# Mutating a minibinder against a pyridoxamine 5'-phosphate oxidase family protein

The target was a pyridoxamine 5'-phosphate oxidase family protein from Nocardioides, possibly a single domain of it. The site ran across a face of strands and their adjoining loops, mixing small hydrophobic side chains with charged ones.

Target sequence: MNADERWFQGHLRELDEAECWELLRSCEVGRVAYVDARGPMVVPVTFVAEDASLLFRVSAYSELARHLPGAEAALEVDDIDYFTRSGWSVVLRGPIEVVPSDELPPVDARPTPWPEGQRSLYLRLTAALVTGRRLLEA

Starting minibinder, 68 residues: GKSLEEVMEEYRQKMIEAAQELYEELAKENDPDDPEDEAKISKSVLDLIVAFFEGRPDVMEEYIEENS

Predicted structure:
Amino acid sequence: MNADERWFQGHLRELDEAECWELLRSCEVGRVAYVDARGPMVVPVTFVAEDASLLFRVSAYSELARHLPGAEAALEVDDIDYFTRSGWSVVLRGPIEVVPSDELPPVDARPTPWPEGQRSLYLRLTAALVTGRRLLEA
Amino acid sequence: GKSLEEVMEEYRQKMIEAAQELYEELAKENDPDDPEDEAKISKSVLDLIVAFFEGRPDVMEEYIEENS
């Protein structure tokens, strides 16, 4: 096979798991999807990538805080350069658990808070599945 | 023509609509208050959402092919 095998597959390249986690460590915003009694929900969250999980926070008063603990969820993170029309997308799926305050990492390893109050619930998505693709500049 | 941002927003809306329609259809044939049925409904709807998430790069590639 020649060096242009990528050309026959278009502008998309599959990422391996190590590449996915490297990219996740470079980002802090994604979107989480879950299903509750009102139906499907997709909302933005801030996060920090850990070894095989994402640590994120929600307002303690939010519907997320009520519904995400114990749920199976999906999370998508991307970084798209709309000018160059290139970038990447990573999708994770797995269970969500509450992280008690005495088990939290040091403050500098926690997600950057949005300008909300001080009452937060910290959640961890343990990635059972991770997939990703890179969109190459044409 | 549409921008890539507009195309991706339309794709997001299509995902939400499809997921909501699937949820409503499954809720007609199952009891969403029964934990076993609720879990099946949730899994099916989440599977669809994941498929849409994983399809985002394909939508972007198609846009590039059509606009290059």

The binder's second helix lay along the strands, from target V35 and A33, past V91 and R133, to L135 and R85. Its first helix reached target P40 and Y82. Each round introduced a pair of mutations into the best design so far. All structures and changes in binding were computed, not measured.

## Round 1: E38L and G55A

With E38L and G55A, the design was predicted to bind better and became the best design so far. Binder E38 had only grazed target V35, whereas leucine rested against target D36, and binder Y23 and P32 gained contacts with the same loop. Position 55 remained at the fringe of target R133. Removing an acid near D36 may have helped, as may replacing a helical glycine with alanine, but their effects were not separated.

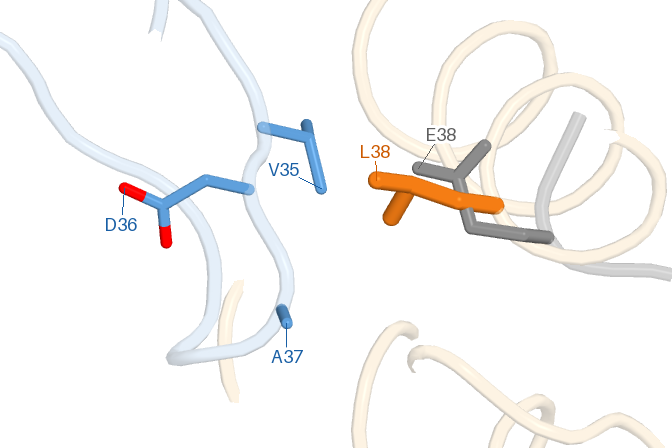
E38L near target V35, D36 and A37, with the old side chain gray, the new one orange and target residues blue. Each close-up shows one of several predicted models, with close polar atoms joined by dashes; the text follows the consensus of the predictions, so the two can differ.

## Round 2: S42F and E62I

S42F and E62I made predicted binding far weaker, and both were dropped. The binder could no longer be placed reliably on the target. Its small S42 had sat against target V35, while E62 had no consistent partner, so crowding by the phenylalanine is the likelier explanation.

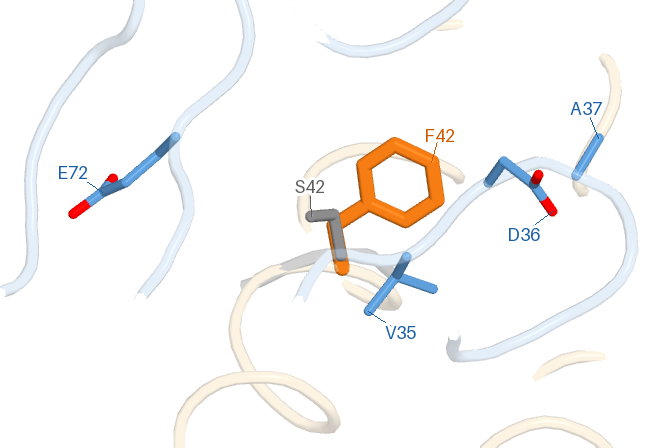
S42F with target V35, D36, A37 and E72.

## Round 3: P57Y and Y63E

The design carrying P57Y and Y63E came out far behind in the prediction and was discarded. Binder P57 had touched target L12 and R133. Tyrosine also reached I80, W88, S89 and L135, and hydrogen-bonded to the backbone of W88 and S89. However, binder F53, E54 and R56 lost contacts, suggesting that the ring may have displaced the helix. Y63E removed a faint contact with target R85 and could also have contributed.

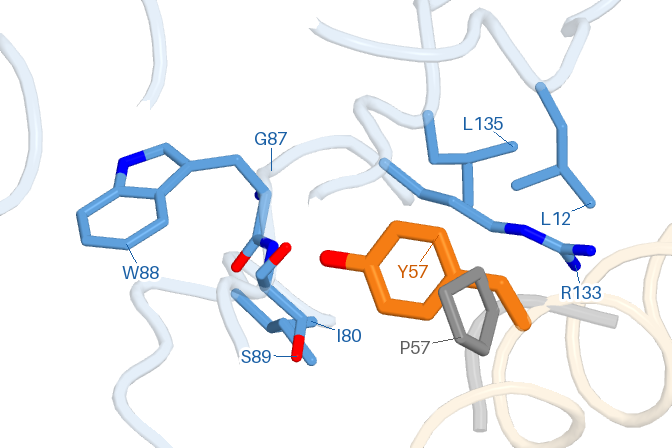
P57Y among target L12, I80, G87, W88, S89, R133 and L135.

## Round 4: P57L and N67F

P57L with N67F left predicted binding about the same, so neither was kept. Leucine retained the proline's contacts with target L12 and R133 and added W88, S89 and R134. Binder F67 found no stable partner, where asparagine had brushed target R85. There appeared to be room for an aliphatic side chain at 57, though this pair gained nothing overall.

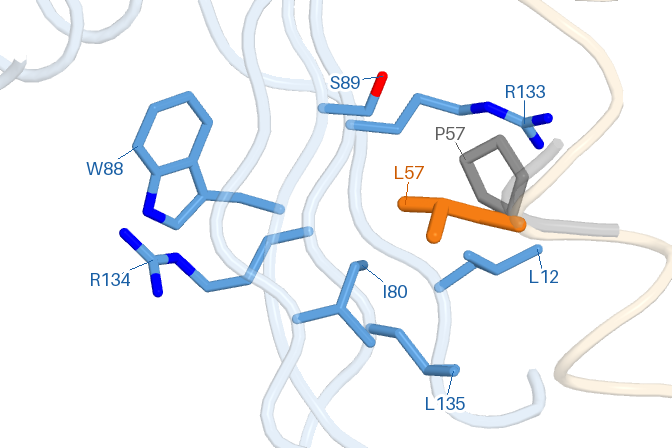
P57L beside target L12, I80, W88, S89, R133, R134 and L135.

## Round 5: L38I and R56M

After L38I and R56M, the prediction was essentially unchanged, and the best design so far stood. Isoleucine met target D36 as leucine had. Binder R56 had formed salt bridges with target E76 and D78 while lying close to the positive R31. Methionine simply leaned on E76, so losing the attraction may have been offset by losing the repulsion.

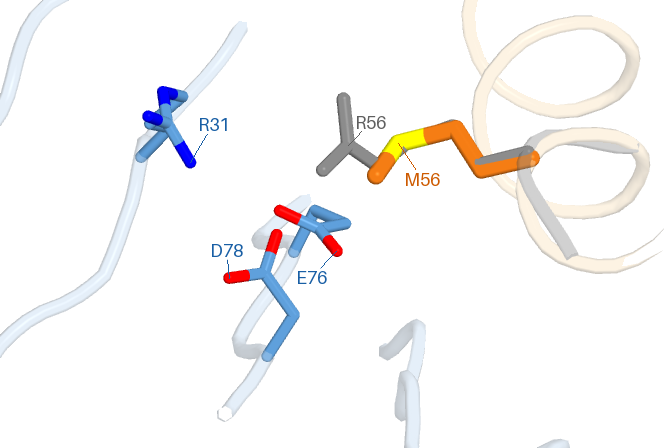
R56M next to target R31, E76 and D78.

## Round 6: F53M and E54I

F53M and E54I were predicted to bind about equally well and were not adopted. Methionine kept the ring's contacts with target E76 and V91 but lost R31 and A33. Isoleucine at binder position 54 stayed against target V91 and traded a hydrogen bond to T131 for nonpolar contact. The backbone hydrogen bond to target R133 survived, as it needs no particular side chain.

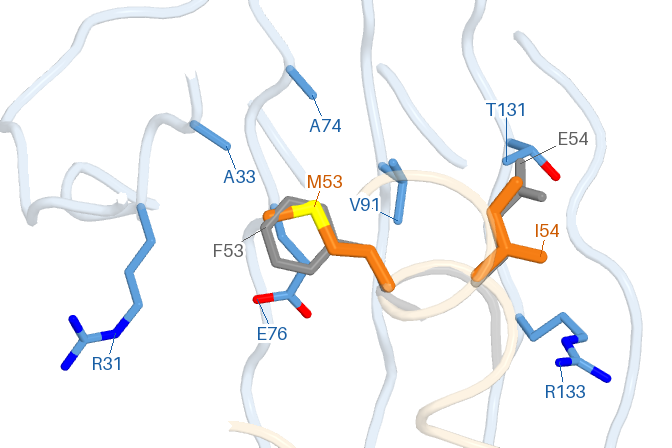
F53M and E54I with target R31, A33, A74, E76, V91, T131 and R133.

## Round 7: L46R and E65D

Predicted binding was weaker with L46R and E65D, and the pair was rejected. Binder L46 had nestled against target A33, E72 and A73. Arginine hydrogen-bonded to the E72 backbone and reached A74, but left A33, probably a poor exchange on this partly nonpolar patch. Neither acid at binder position 65 made a lasting contact.

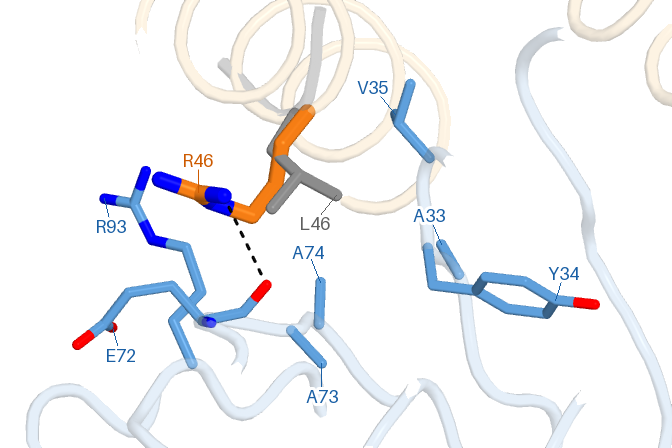
L46R among target A33, Y34, V35, E72, A73, A74 and R93.

## Round 8: L46F and E61D

Combining L46F with E61D gave a design predicted to bind far worse, which was set aside. Phenylalanine kept target E72 and A73 and gained Y34, but it too lost A33, hinting that shape mattered as well as hydrophobicity. Binder D61 retained target L12 and added L135, although aspartate suits a helix less well than glutamate and may have carried its own cost.

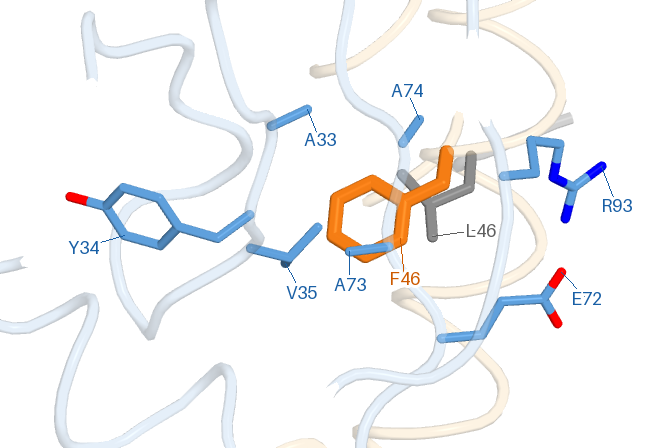
L46F with target A33, Y34, V35, E72, A73, A74 and R93.

## Round 9: F53Q and D58A

F53Q and D58A made little difference to the prediction and were not carried forward. Like methionine, glutamine held on to target E76 and V91 while giving up R31 and A33. Alanine removed the salt bridge from binder D58 to target R133. Neither the aromatic ring nor that ion pair appeared essential.

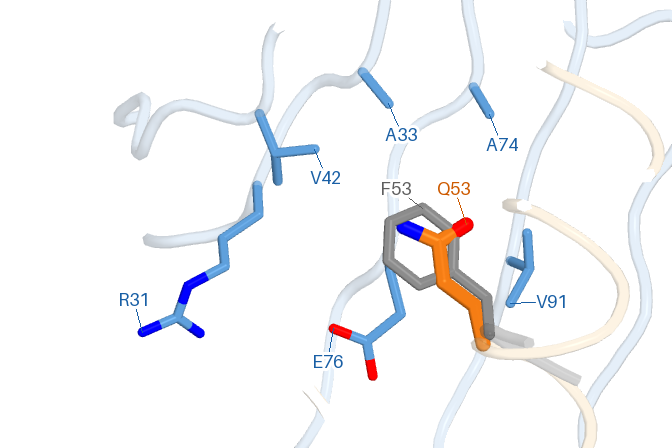
F53Q near target R31, A33, V42, A74, E76 and V91.

## Round 10: L46E and E65D

L46E together with E65D fell far behind in the prediction, and both were discarded. Glutamate only skimmed target A33, E72 and their neighbors, where leucine had fitted closely. Round 7 also carried E65D, so the steeper drop here pointed to glutamate being less suitable than arginine at 46, plausibly because it brought negative charge near target E72.

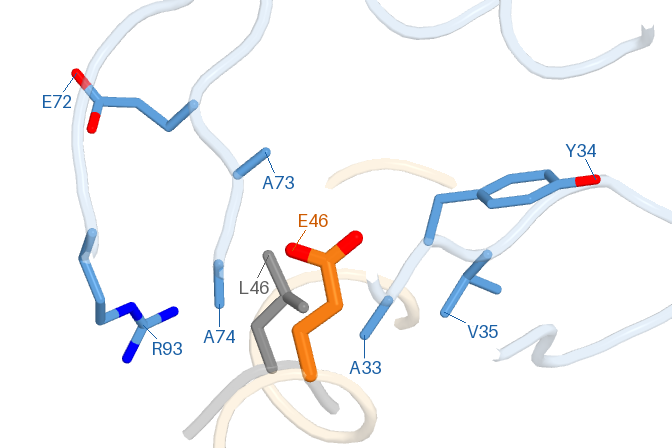
L46E beside target A33, Y34, V35, E72, A73, A74 and R93.

## Round 11: D47Q and I64V

With D47Q and I64V, predicted binding held roughly level, and the best design so far was retained. Binder position 47 lost its salt bridge to target R93, and the shorter valine at 64 kept target R85 but no longer reached L135. Binder E61 and Y63 picked up contacts with L135 and R85, respectively, perhaps compensating.

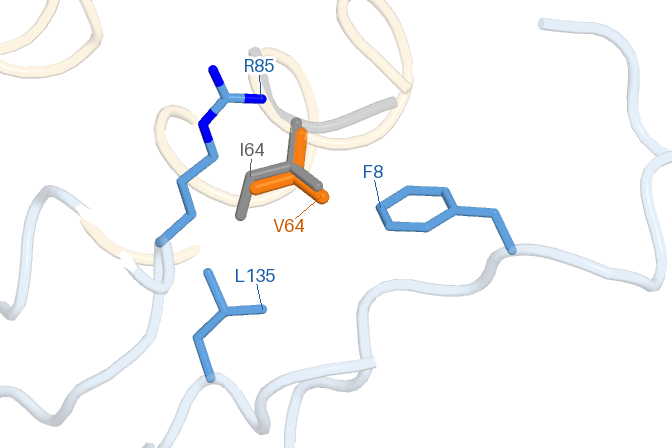
I64V with target F8, R85 and L135.

## Round 12: D33S and L46F

The pairing of D33S and L46F was predicted to bind worse and was dropped. Phenylalanine met target E72, A73, A74 and R93, but again missed A33. In the binder's loop, D33S removed a glancing contact with target A37, which binder P32 also lost. The decline was smaller than in round 8, but two setbacks with different partners implicated the phenylalanine.

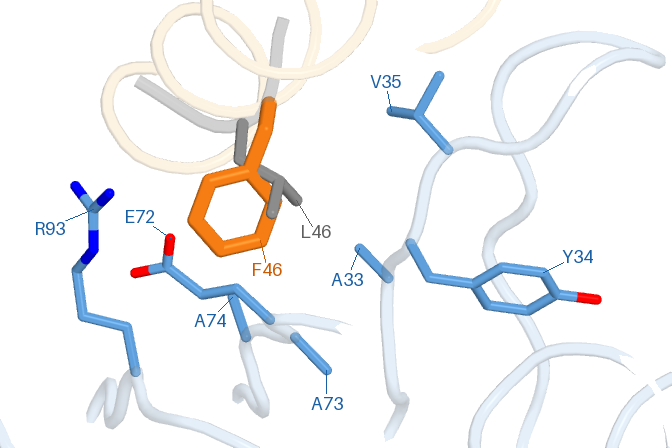
L46F among target A33, Y34, V35, E72, A73, A74 and R93.

## Round 13: D58V and M60Y

D58V and M60Y came out about even in the prediction and were not kept. Valine exchanged the salt bridge with target R133 for contact with target L12. Tyrosine preserved the methionine's contacts with target I80 and L135, lay against Y82, and hydrogen-bonded to the backbone of D81 and Y82. These additions brought no net benefit.

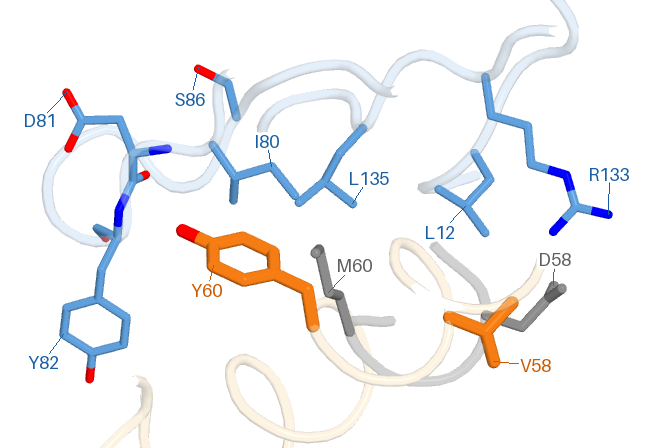
M60Y and D58V with target L12, I80, D81, Y82, S86, R133 and L135.

## Round 14: R56H and I64L

Introducing R56H and I64L scarcely moved predicted binding, so the best design so far stayed. Histidine touched target E76 without the arginine's salt bridges or its clash of charge with R31, echoing round 5. Leucine covered target R85 and L135 just as isoleucine had.

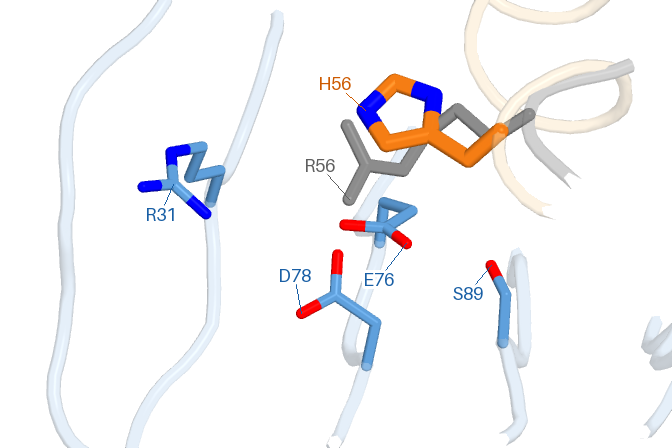
R56H near target R31, E76, D78 and S89.

## Round 15: L4D and V45F

For L4D and V45F, predicted binding was much weaker, and the design was rejected. No dependable arrangement of the complex emerged. Binder L4 had rested on target Y82, and V45 against target V35 and P40. A charge at the first hydrophobic contact or excess bulk at the second could each have been responsible.

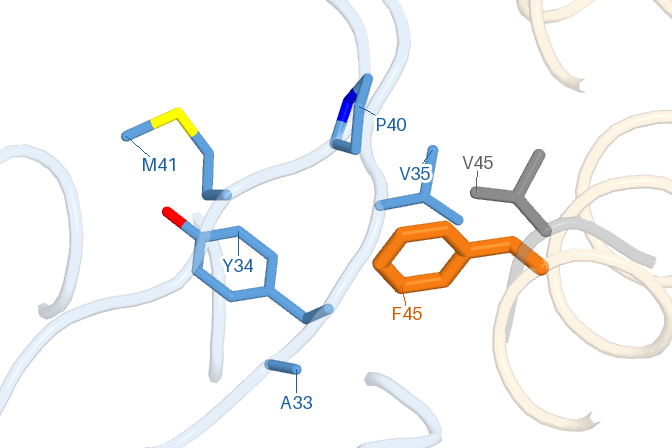
V45F beside target A33, Y34, V35, P40 and M41.

## Round 16: R56K and P57M

R56K with P57M came out ahead in the prediction, and both entered the best design so far. Lysine kept the salt bridges to target E76 and D78, still near R31. Methionine added target W88 and S89 to the proline's L12 and R133, while binder M60 gained target R85 and S86, though some contacts elsewhere were lost. A flexible chain may have filled this space while relieving a proline within the helix. Yet leucine made similar contacts without a gain in round 4, so methionine cannot be given sole credit.

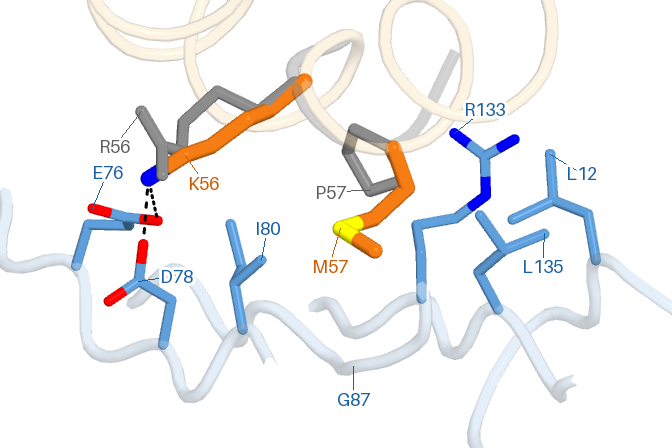
P57M and R56K with target L12, E76, D78, I80, G87, R133 and L135.

## Round 17: Y23F and E61Q

Y23F and E61Q produced no appreciable change in predicted binding and were left out. Phenylalanine lost the hydrogen bond to the backbone of target A37 but still lay along V35 and the loop from A37 to P40, suggesting that the ring mattered more than the hydroxyl. Binder Q61 touched target L12 and L135 as glutamate had.

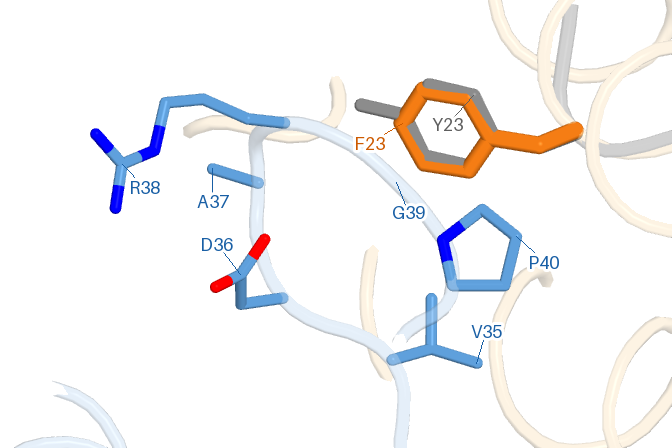
Y23F against target V35, D36, A37, R38, G39 and P40.

## The resulting design

The best design overall came from round 16 and carried E38L, G55A, R56K and P57M. It was predicted to bind better than the starting design, with a confidently modelled interface.

Final sequence: GKSLEEVMEEYRQKMIEAAQELYEELAKENDPDDPEDLAKISKSVLDLIVAFFEAKMDVMEEYIEENS

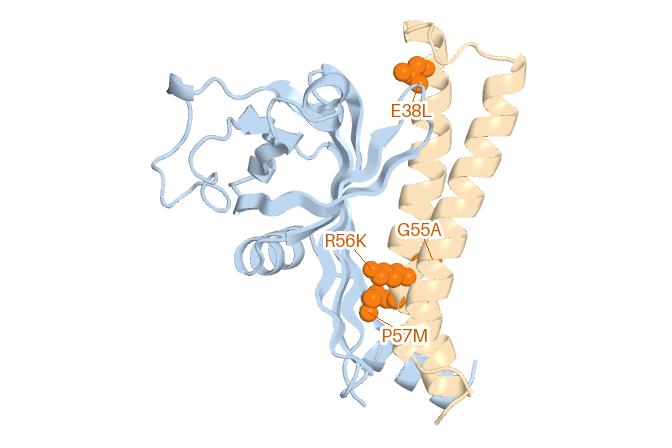
The whole final complex, with the target pale blue, the binder pale orange and side chains that differ from the start as orange spheres.

## What this target wants from a binder

The predictions favored a close fit around target A33, V35 and P40. The clearest preference was for leucine at binder position 46, since every design with arginine, glutamate or phenylalanine there lost its close contact with A33 and fell behind. Small side chains at 42 and 45 and a hydrophobic L4 against target Y82 also looked worth preserving, although each was changed only alongside another mutation. Either tyrosine or phenylalanine served at binder position 23.

The gains came from leucine at binder position 38 paired with alanine at 55, and from lysine at 56, facing target E76 and D78, paired with methionine at 57, reaching target L12, W88 and S89. Binder positions 53, 54, 60 and 64 accepted other side chains, and the salt bridges from 47, 56 and 58 could each be given up with little predicted change.

The predictions argued against charge at 46 and, less directly, against aspartate at 4 and aromatic bulk at 42, 45, 46 or 57. They favored side chains that fit the available space, and extra hydrogen bonds alone were no guide to stronger predicted binding.